The target was a histidine kinase from Verrucomicrobiota.

Target sequence: MKVSVSQLLAEKKPQIFSIHAQASVMEAVKEMNERRIGSLLIIDDGKLVGIFTERDVLCRVVVLGISAESTTVGEVMSKNIDTFHPDVTIDSAMAHMTETRHRHVPVVEGDEILGLVSIGDITRYLSRNAENEARNLLNYFTGTYHDS

Starting antibody Fv, numbered sequentially along each chain: VH: DVQLQESGPSLVKPSQTLSLTCSVTGDSLTNDDWSWIRKFPGNRLEYMGFVSIQGITVYNPSLKSRISITRDTSKNQYYLDLNSVTTEDTATYYCANYGLEYWGQGTLVTVSA VL: DIVLTQSPATLSVTPGNSVSLSCRASQSVGDLLHWYQQKSHESPRLLIKYADELESGIPSRFSGSGSGTDFTLSINSVETEDFGMYFCQQPDVRRNTFGGGTKLEIK

Predicted complex (target, then binder):
Amino acid sequence: MKVSVSQLLAEKKPQIFSIHAQASVMEAVKEMNERRIGSLLIIDDGKLVGIFTERDVLCRVVVLGISAESTTVGEVMSKNIDTFHPDVTIDSAMAHMTETRHRHVPVVEGDEILGLVSIGDITRYLSRNAENEARNLLNYFTGTYHDS
Amino acid sequence: DVQLQESGPSLVKPSQTLSLTCSVTGDSLTNDDWSWIRKFPGNRLEYMGFVSIQGITVYNPSLKSRISITRDTSKNQYYLDLNSVTTEDTATYYCANYGLEYWGQGTLVTVSA
Amino acid sequence: DIVLTQSPATLSVTPGNSVSLSCRASQSVGDLLHWYQQKSHESPRLLIKYADELESGIPSRFSGSGSGTDFTLSINSVETEDFGMYFCQQPDVRRNTFGGGTKLEIK
Repeated sequence: MKVSVSQLLAEKKPQIFSIHAQASVMEAVKEMNERRIGSLLIIDDGKLVGIFTERDVLCRVVVLGISAESTTVGEVMSKNIDTFHPDVTIDSAMAHMTETRHRHVPVVEGDEILGLVSIGDITRYLSRNAENEARNLLNYFTGTYHDS
Repeated sequence: DVQLQESGPSLVKPSQTLSLTCSVTGDSLTNDDWSWIRKFPGNRLEYMGFVSIQGITVYNPSLKSRISITRDTSKNQYYLDLNSVTTEDTATYYCANYGLEYWGQGTLVTVSA
Repeated sequence: DIVLTQSPATLSVTPGNSVSLSCRASQSVGDLLHWYQQKSHESPRLLIKYADELESGIPSRFSGSGSGTDFTLSINSVETEDFGMYFCQQPDVRRNTFGGGTKLEIK
């Protein structure tokens, strides 16, 4: 399948859960808890600068005994972010996301965030494409194509 | 009913900045992402870019050095700024939602000395 | 860039006859191709999404087909309100492009 993740993003409005780097760790934790998510993208002026995860809270805040209220997310966030280039094919993206067990991966090019791809997005496209191909083959064999 | 309306100058001099406003009614800017498209004389359409509620902008690479799309959710408006215009930027400019389901009426902008 | 080539540039038809408009992509777009109508002094109107999904409120005489690189918009029994411009679009987030258009006019 040669359809790229940047083409896939056109099917859906991107849903991005993010917070500013200057937000407190406590604000980020409350956001993650309310939305029932394990991570937030850190976006400054429209640019992806990091990711903040439950693991960061555990390993970089709680274990070290530092204040969640006075520490910013920018001070403790992960800067090594799993991302896709926009030209990555959806087949390659799905394989990568399955192997790494990442359910949501940002699509970025340089400093620009283009959107967020989910396993659900890829699955929905693949299901629609398979149904359309089956319908086209069925119409061909039943003769509706030439007798319209 | 979602309605979009472009406003701004109809005439801009070369080397100046073309600035347009899109006013959205019938829905909140926070419920969608918002695009600018233009149509040149001769009926060629060009997608210019969009801005998301999260501040993400994606621009046509051919315009990236000159374009800025911004928004003001308190006014339910979003904006196009195109810098350093030439006569080749003469076009009808449209605002639209991300999916291009709702379009403004369009506004003709002529770039002429 | 993905170039969309529409043909013919102009198509003259007598009302009541059927027509087909072509859009060809320079590389595969899967089913991610949309069709728009633009009448004189109006804004574009979305007709068909994803090659073959008719938008709500669009008459059933319009239909779309194709995948990959070759796409067709068909109008069965053209009516006088159908005359105008027709554009195809592939909606890649960074490289979103439109075809050059087909003008449908009365013969």

All structures and effects on binding described here were computed, and none was tested by experiment.

## Design 1: VL Y50V

The edit VL Y50V, in CDR-L2, left predicted affinity about the same. The tyrosine had hydrogen-bonded to the backbone of target E11 and rested against target E11 and R128, whereas the shorter valine only grazed them. The contacts did not explain why this loss was tolerated. The starting design remained the baseline.

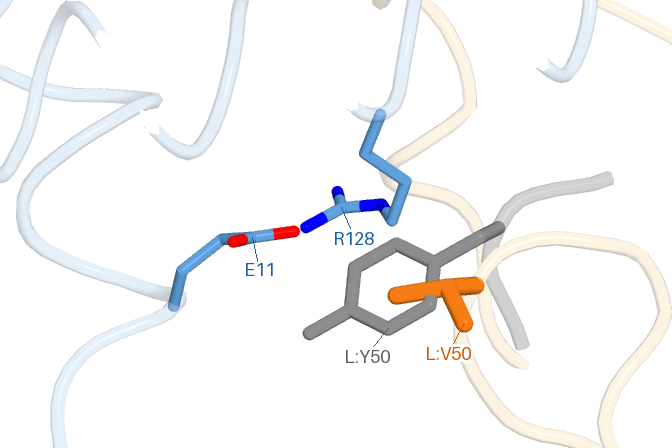
VL Y50V beside target E11 and R128, with the old side chain gray, the new one orange and target residues blue. The close-ups each come from a single predicted structure, whose polar contacts are dashed; the description keeps to bonds found in a majority of the models.

## Design 2: VH G55A and VH Y98H

Pairing VH G55A in CDR-H2 with VH Y98H in CDR-H3 was computed to be neutral. VH position 55 made no lasting contact either way. At VH position 98, histidine exchanged packing against target K13 and P14 for hydrogen bonds to the backbone of target A10 and E11, perhaps an even trade. Neither edit was kept.

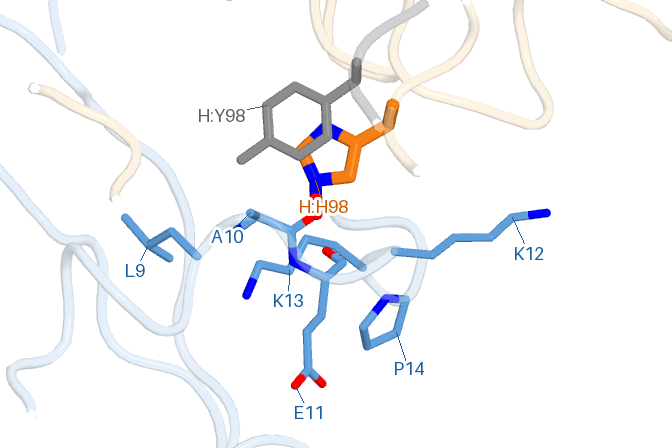
VH Y98H alongside target residues L9 through P14.

## Design 3: VL E53W and VL R95Y

Together, VL E53W in CDR-L2 and VL R95Y in CDR-L3 were expected to reduce affinity. VL E53 had only brushed target R128, while VL R95 had formed a salt bridge with target D87. The variant could not be placed reliably, so either the added bulk or the lost charge pair might have been responsible. Both edits were dropped.

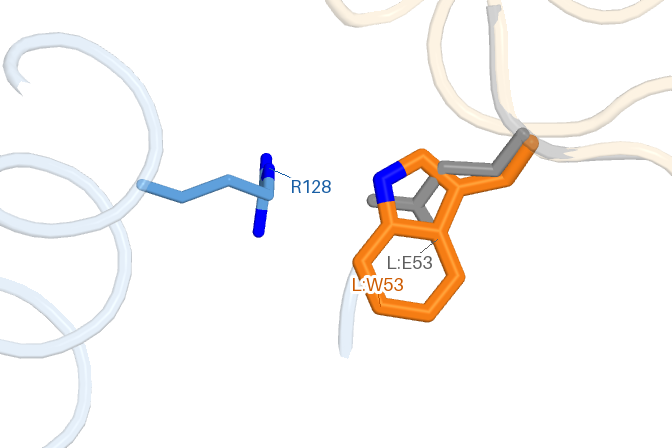
VL E53W, overlaid on the baseline pose, near target R128.

## Design 4: VL Y50H

With VL Y50H, the modelled interaction got stronger. Histidine preserved the packing against target E11 and R128, and hydrogen-bonded to the E11 side chain where tyrosine had bonded to its backbone. A compact ring able to donate to a carboxylate plausibly suited this spot better than tyrosine or valine. Although VL R95 lost its salt bridge to target D87, this design became the baseline.

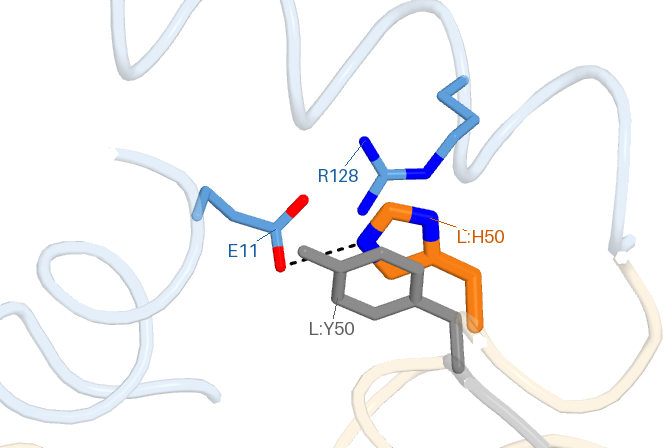
VL Y50H with target E11 and R128.

## Design 5: VL R94D

VL R94D, in CDR-L3, was predicted to destabilize the complex severely. The arginine had formed salt bridges with target D87 and E109 and lain against target P86 and L114. No dependable pose emerged for the variant, but aspartate would probably have faced repulsion from both carboxylates while offering less packing surface. The edit was discarded.

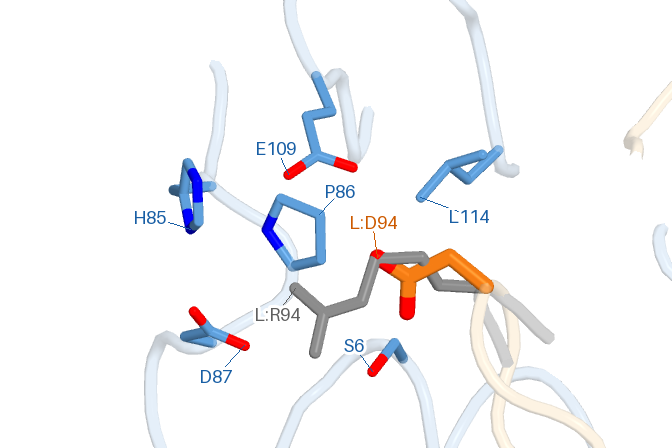
VL R94D, overlaid on the baseline pose, among target P86, D87, E109 and L114.

## Design 6: VH T57R

The CDR-H2 edit VH T57R was expected to enhance affinity. Neither side chain touched the target consistently in this comparison, so local contacts did not explain the gain. Elsewhere, VH Y98 acquired a hydrogen bond to the backbone of target L9, and VL R95 recovered its salt bridge with target D87, suggesting an indirect effect. The edit joined VL Y50H in the baseline.

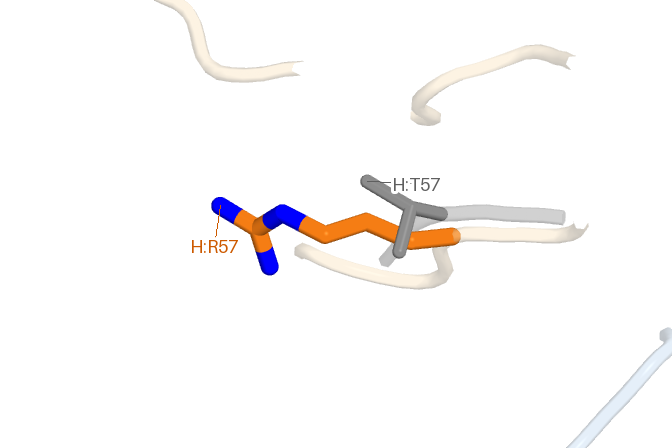
VH T57R, with no target residue near enough to be drawn.

## Design 7: VH D33Y and VH Q54Y

Introducing VH D33Y in CDR-H1 and VH Q54Y in CDR-H2 left the modelled interaction about as strong. VH Y33 lay against target P14, as the aspartate had. VH Y54 still touched target I16 but lacked glutamine's hydrogen bond to its backbone. The larger rings apparently offered no net advantage, and the baseline stood.

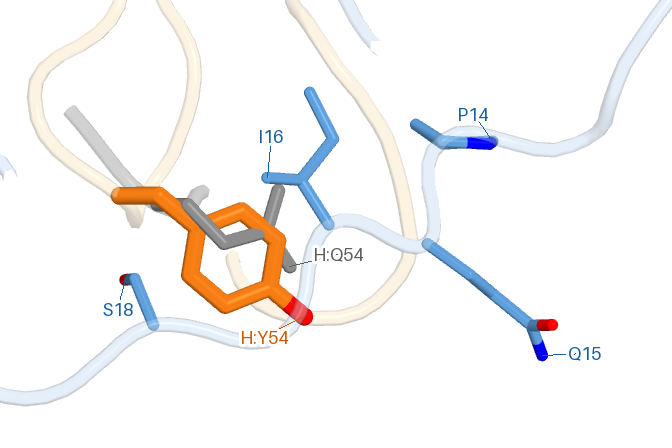
VH Q54Y near target P14, Q15, I16 and S18.

## Design 8: VH D33N

On its own, VH D33N was computed to be neutral. Asparagine, similar in size to aspartate, maintained the contact with target P14, suggesting that the negative charge mattered little here. The baseline did not change.

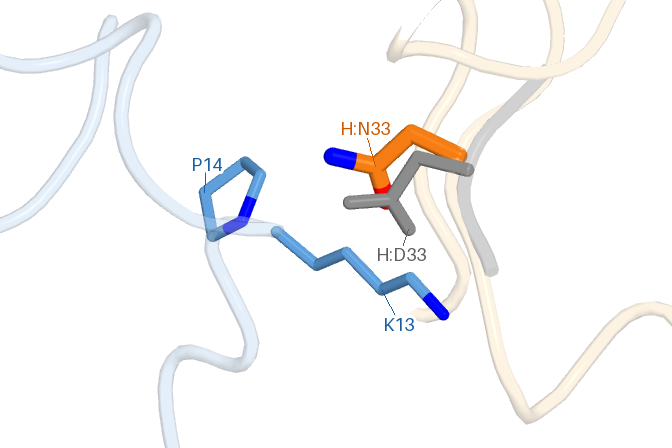
VH D33N next to target K13 and P14.

## Design 9: VH Y98E and VL D92Y

When VH Y98E was combined with VL D92Y in CDR-L3, the modelled interaction got much weaker. VH Y98 had hydrogen-bonded to the backbone of target L9 and nestled against target A10, K12, K13 and P14. VL D92 had hydrogen-bonded to target S6 and touched target Q7. The variant had no trustworthy pose; removing one ring, crowding in another, or both could have caused the loss. Neither edit was retained.

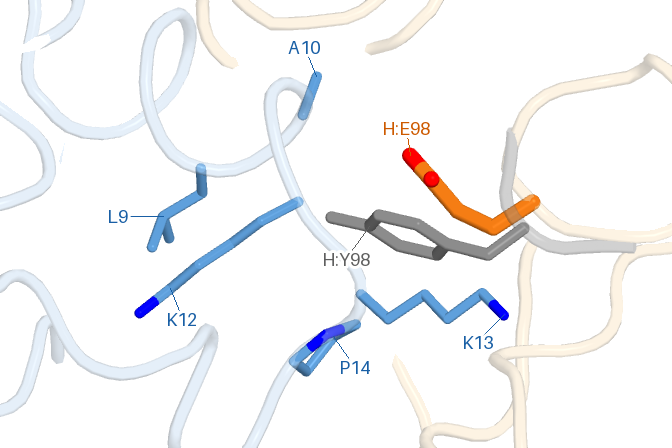
VH Y98E, overlaid on the baseline pose, with target L9, A10, K12, K13 and P14.

## Design 10: VL R94Y

Predicted affinity held steady with VL R94Y. Tyrosine gave up the salt bridges to target D87 and E109, but hydrogen-bonded to E109 and packed against it and target P86 and L114. Nearby, VL V93 reached target L114 and VL R95 hydrogen-bonded to target S6. Positive charge at VL position 94 therefore seemed replaceable by a large hydrogen-bond donor. The baseline kept its arginine.

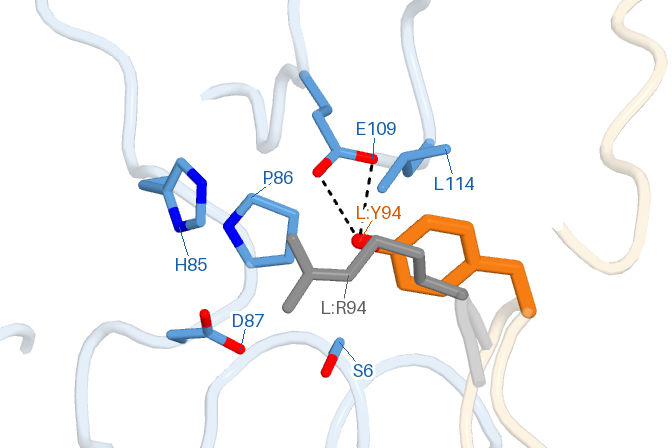
VL R94Y among target P86, D87, E109 and L114.

## Design 11: VH G99L and VL R94Y

The combination of VH G99L in CDR-H3 and VL R94Y was predicted to stabilize the complex. Leucine leaned on target K12, whose long side chain offers hydrocarbon surface, where glycine had made no lasting contact. VL Y94 repeated its contacts from design 10. Because that edit alone had been neutral on the same baseline, the leucine appeared to make the difference, independently or in concert with it. Both edits entered the baseline.

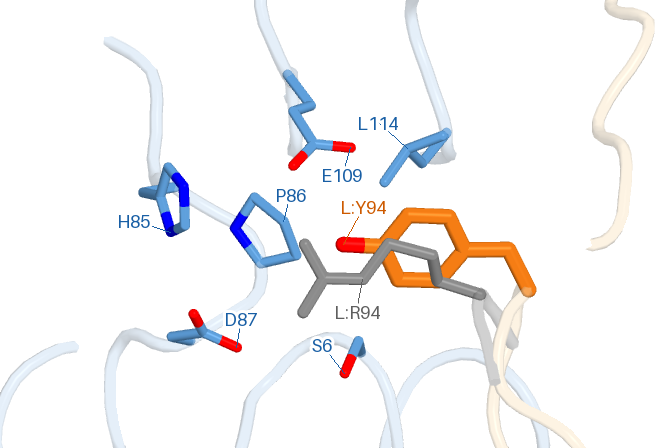
VL R94Y with target S6, P86, D87, E109 and L114.

## Design 12: VL R95N

VL R95N was computed to be strongly unfavorable. Arginine had linked two parts of the target, through a hydrogen bond to S6 and a salt bridge to D87. Asparagine held neither, probably because it was shorter and uncharged, and neighboring VL Y94 lost contact with target P86. The arginine stayed.

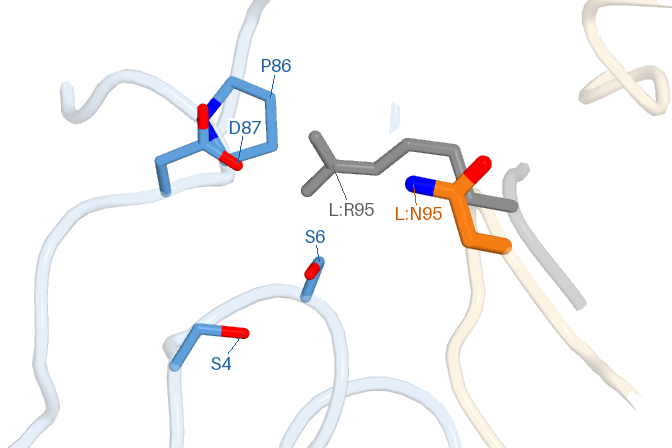
VL R95N near target S4, S6, P86 and D87.

## Design 13: VH D33N and VH Q54N

Making VH D33N and VH Q54N together was computed to be favorable. VH N33 settled against target K13, which the aspartate had only skimmed. VH N54 retained glutamine's contact with target I16 and added hydrogen bonds to the I16 backbone and target S18, so the shorter amide seemed better positioned for this strand. VH D33N had been neutral alone, but on an earlier baseline, leaving the credit uncertain. Both edits were carried forward.

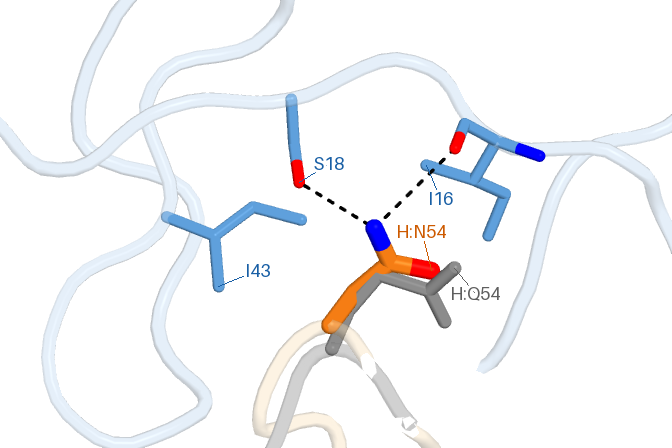
VH Q54N beside target I16, S18 and I43.

## Design 14: VL P91Y

VL P91Y, in CDR-L3, was expected to reduce affinity sharply. Proline had made only glancing contact with target Q7 and A10, and the variant could not be positioned with confidence, so contacts explained little. The rigid proline may have shaped the loop, or tyrosine may have lacked room. The edit was rejected.

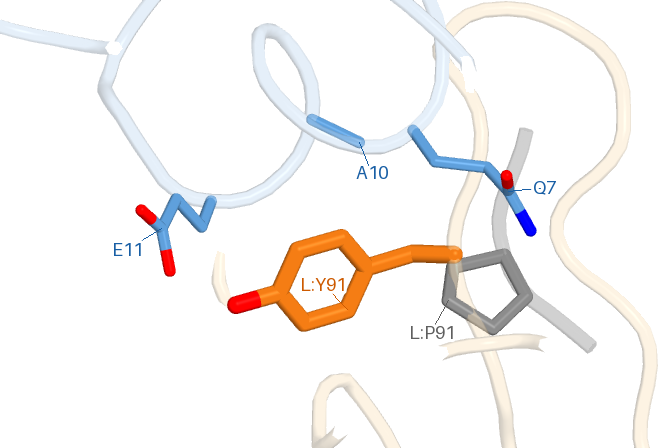
VL P91Y, overlaid on the baseline pose, near target Q7, A10 and E11.

## Design 15: VH Y98K

After VH Y98K, the modelled interaction became far weaker. Lysine preserved the hydrogen bond to the backbone of target L9 but lost the packing against target A10, K12, K13 and P14. It also put positive charge near the target's lysines. Since histidine had been tolerated in a paired edit, a polar ring seemed to be what suited this position. The baseline retained tyrosine.

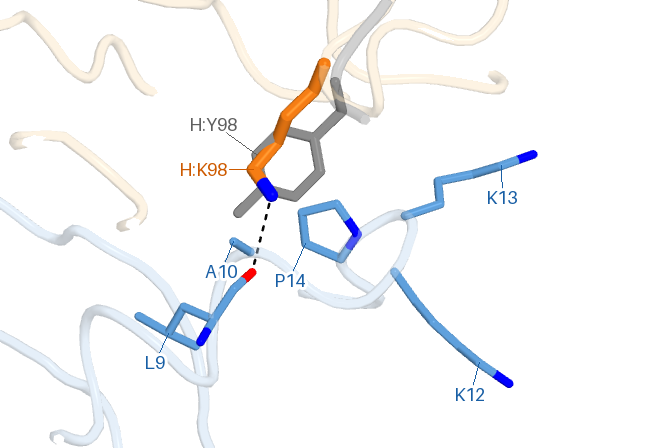
VH Y98K with target L9, A10, K12, K13 and P14.

## Design 16: VH N31M and VL Y94I

VH N31M in CDR-H1, together with VL Y94I, was predicted to destabilize the complex. The VH M31 backbone hydrogen-bonded to target K13, which asparagine had scarcely reached. VL I94 still touched target L114 but lost target P86 and E109, including the hydrogen bond. VH R57 also lost a salt bridge it had by then formed with target D45. These losses plausibly outweighed the gains, though neither edit was tested alone. Both were set aside.

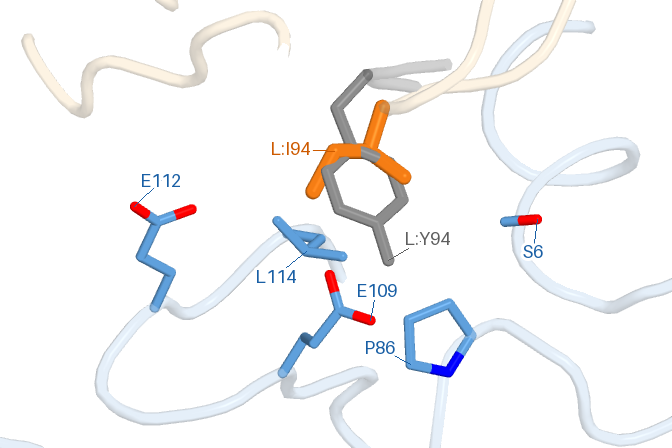
VL Y94I among target P86, E109, E112 and L114.

## Design 17: VL D92H

VL D92H was computed to be highly unfavorable. Histidine still touched target S6 but lost aspartate's hydrogen bond to it and the contact with target Q7. New contacts appeared elsewhere, while VH I56 and VH R57 parted from target I43 and D45. The bulkier ring may have shifted the antibody, consistent with the unfavorable pair containing VL D92Y. The edit was not adopted.

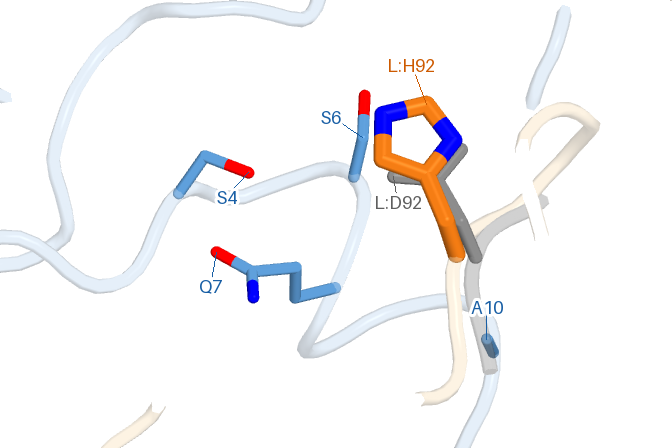
VL D92H beside target S4, S6, Q7 and A10.

## The final design and the target's preferences

Design 13 was the best overall, with a confidently modelled interface and a predicted interaction far stronger than at the start. It carried VH D33N, Q54N, T57R and G99L, plus VL Y50H and R94Y.

Final sequence: VH: DVQLQESGPSLVKPSQTLSLTCSVTGDSLTNDNWSWIRKFPGNRLEYMGFVSINGIRVYNPSLKSRISITRDTSKNQYYLDLNSVTTEDTATYYCANYLLEYWGQGTLVTVSA VL: DIVLTQSPATLSVTPGNSVSLSCRASQSVGDLLHWYQQKSHESPRLLIKHADELESGIPSRFSGSGSGTDFTLSINSVETEDFGMYFCQQPDVYRNTFGGGTKLEIK

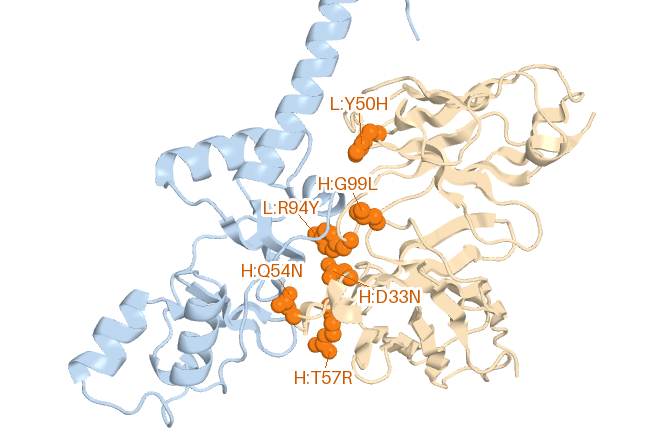
The final complex, with the target pale blue, the antibody pale orange and side chains that differ from the start as orange spheres.

In CDR-L3, the predictions favored proline at VL 91, a small hydrogen-bond acceptor at VL 92 facing target S6, and arginine at VL 95 reaching target S6 and D87. VL V93 supplied a backbone hydrogen bond to target S6. VL 94 suited a large donor, tyrosine or arginine, that could engage target E109 while covering target P86.

Elsewhere, they favored a polar aromatic ring at VH 98 along target L9 to P14, and histidine at VL 50 beside target E11. Leucine at VH 99 helped alongside VL Y94, although its contact did not persist in the final model. Asparagines at VH 33 and 54 were favored as a pair, as was arginine at VH 57, which ultimately met target D45. The unedited VH I56 and V58 covered hydrophobic target I43, I113 and L114.

The predictions argued against negative charge at VL 94, a short neutral residue at VL 95, bulky rings at VL 91 or 92, and a charged, flexible side chain in place of the ring at VH 98.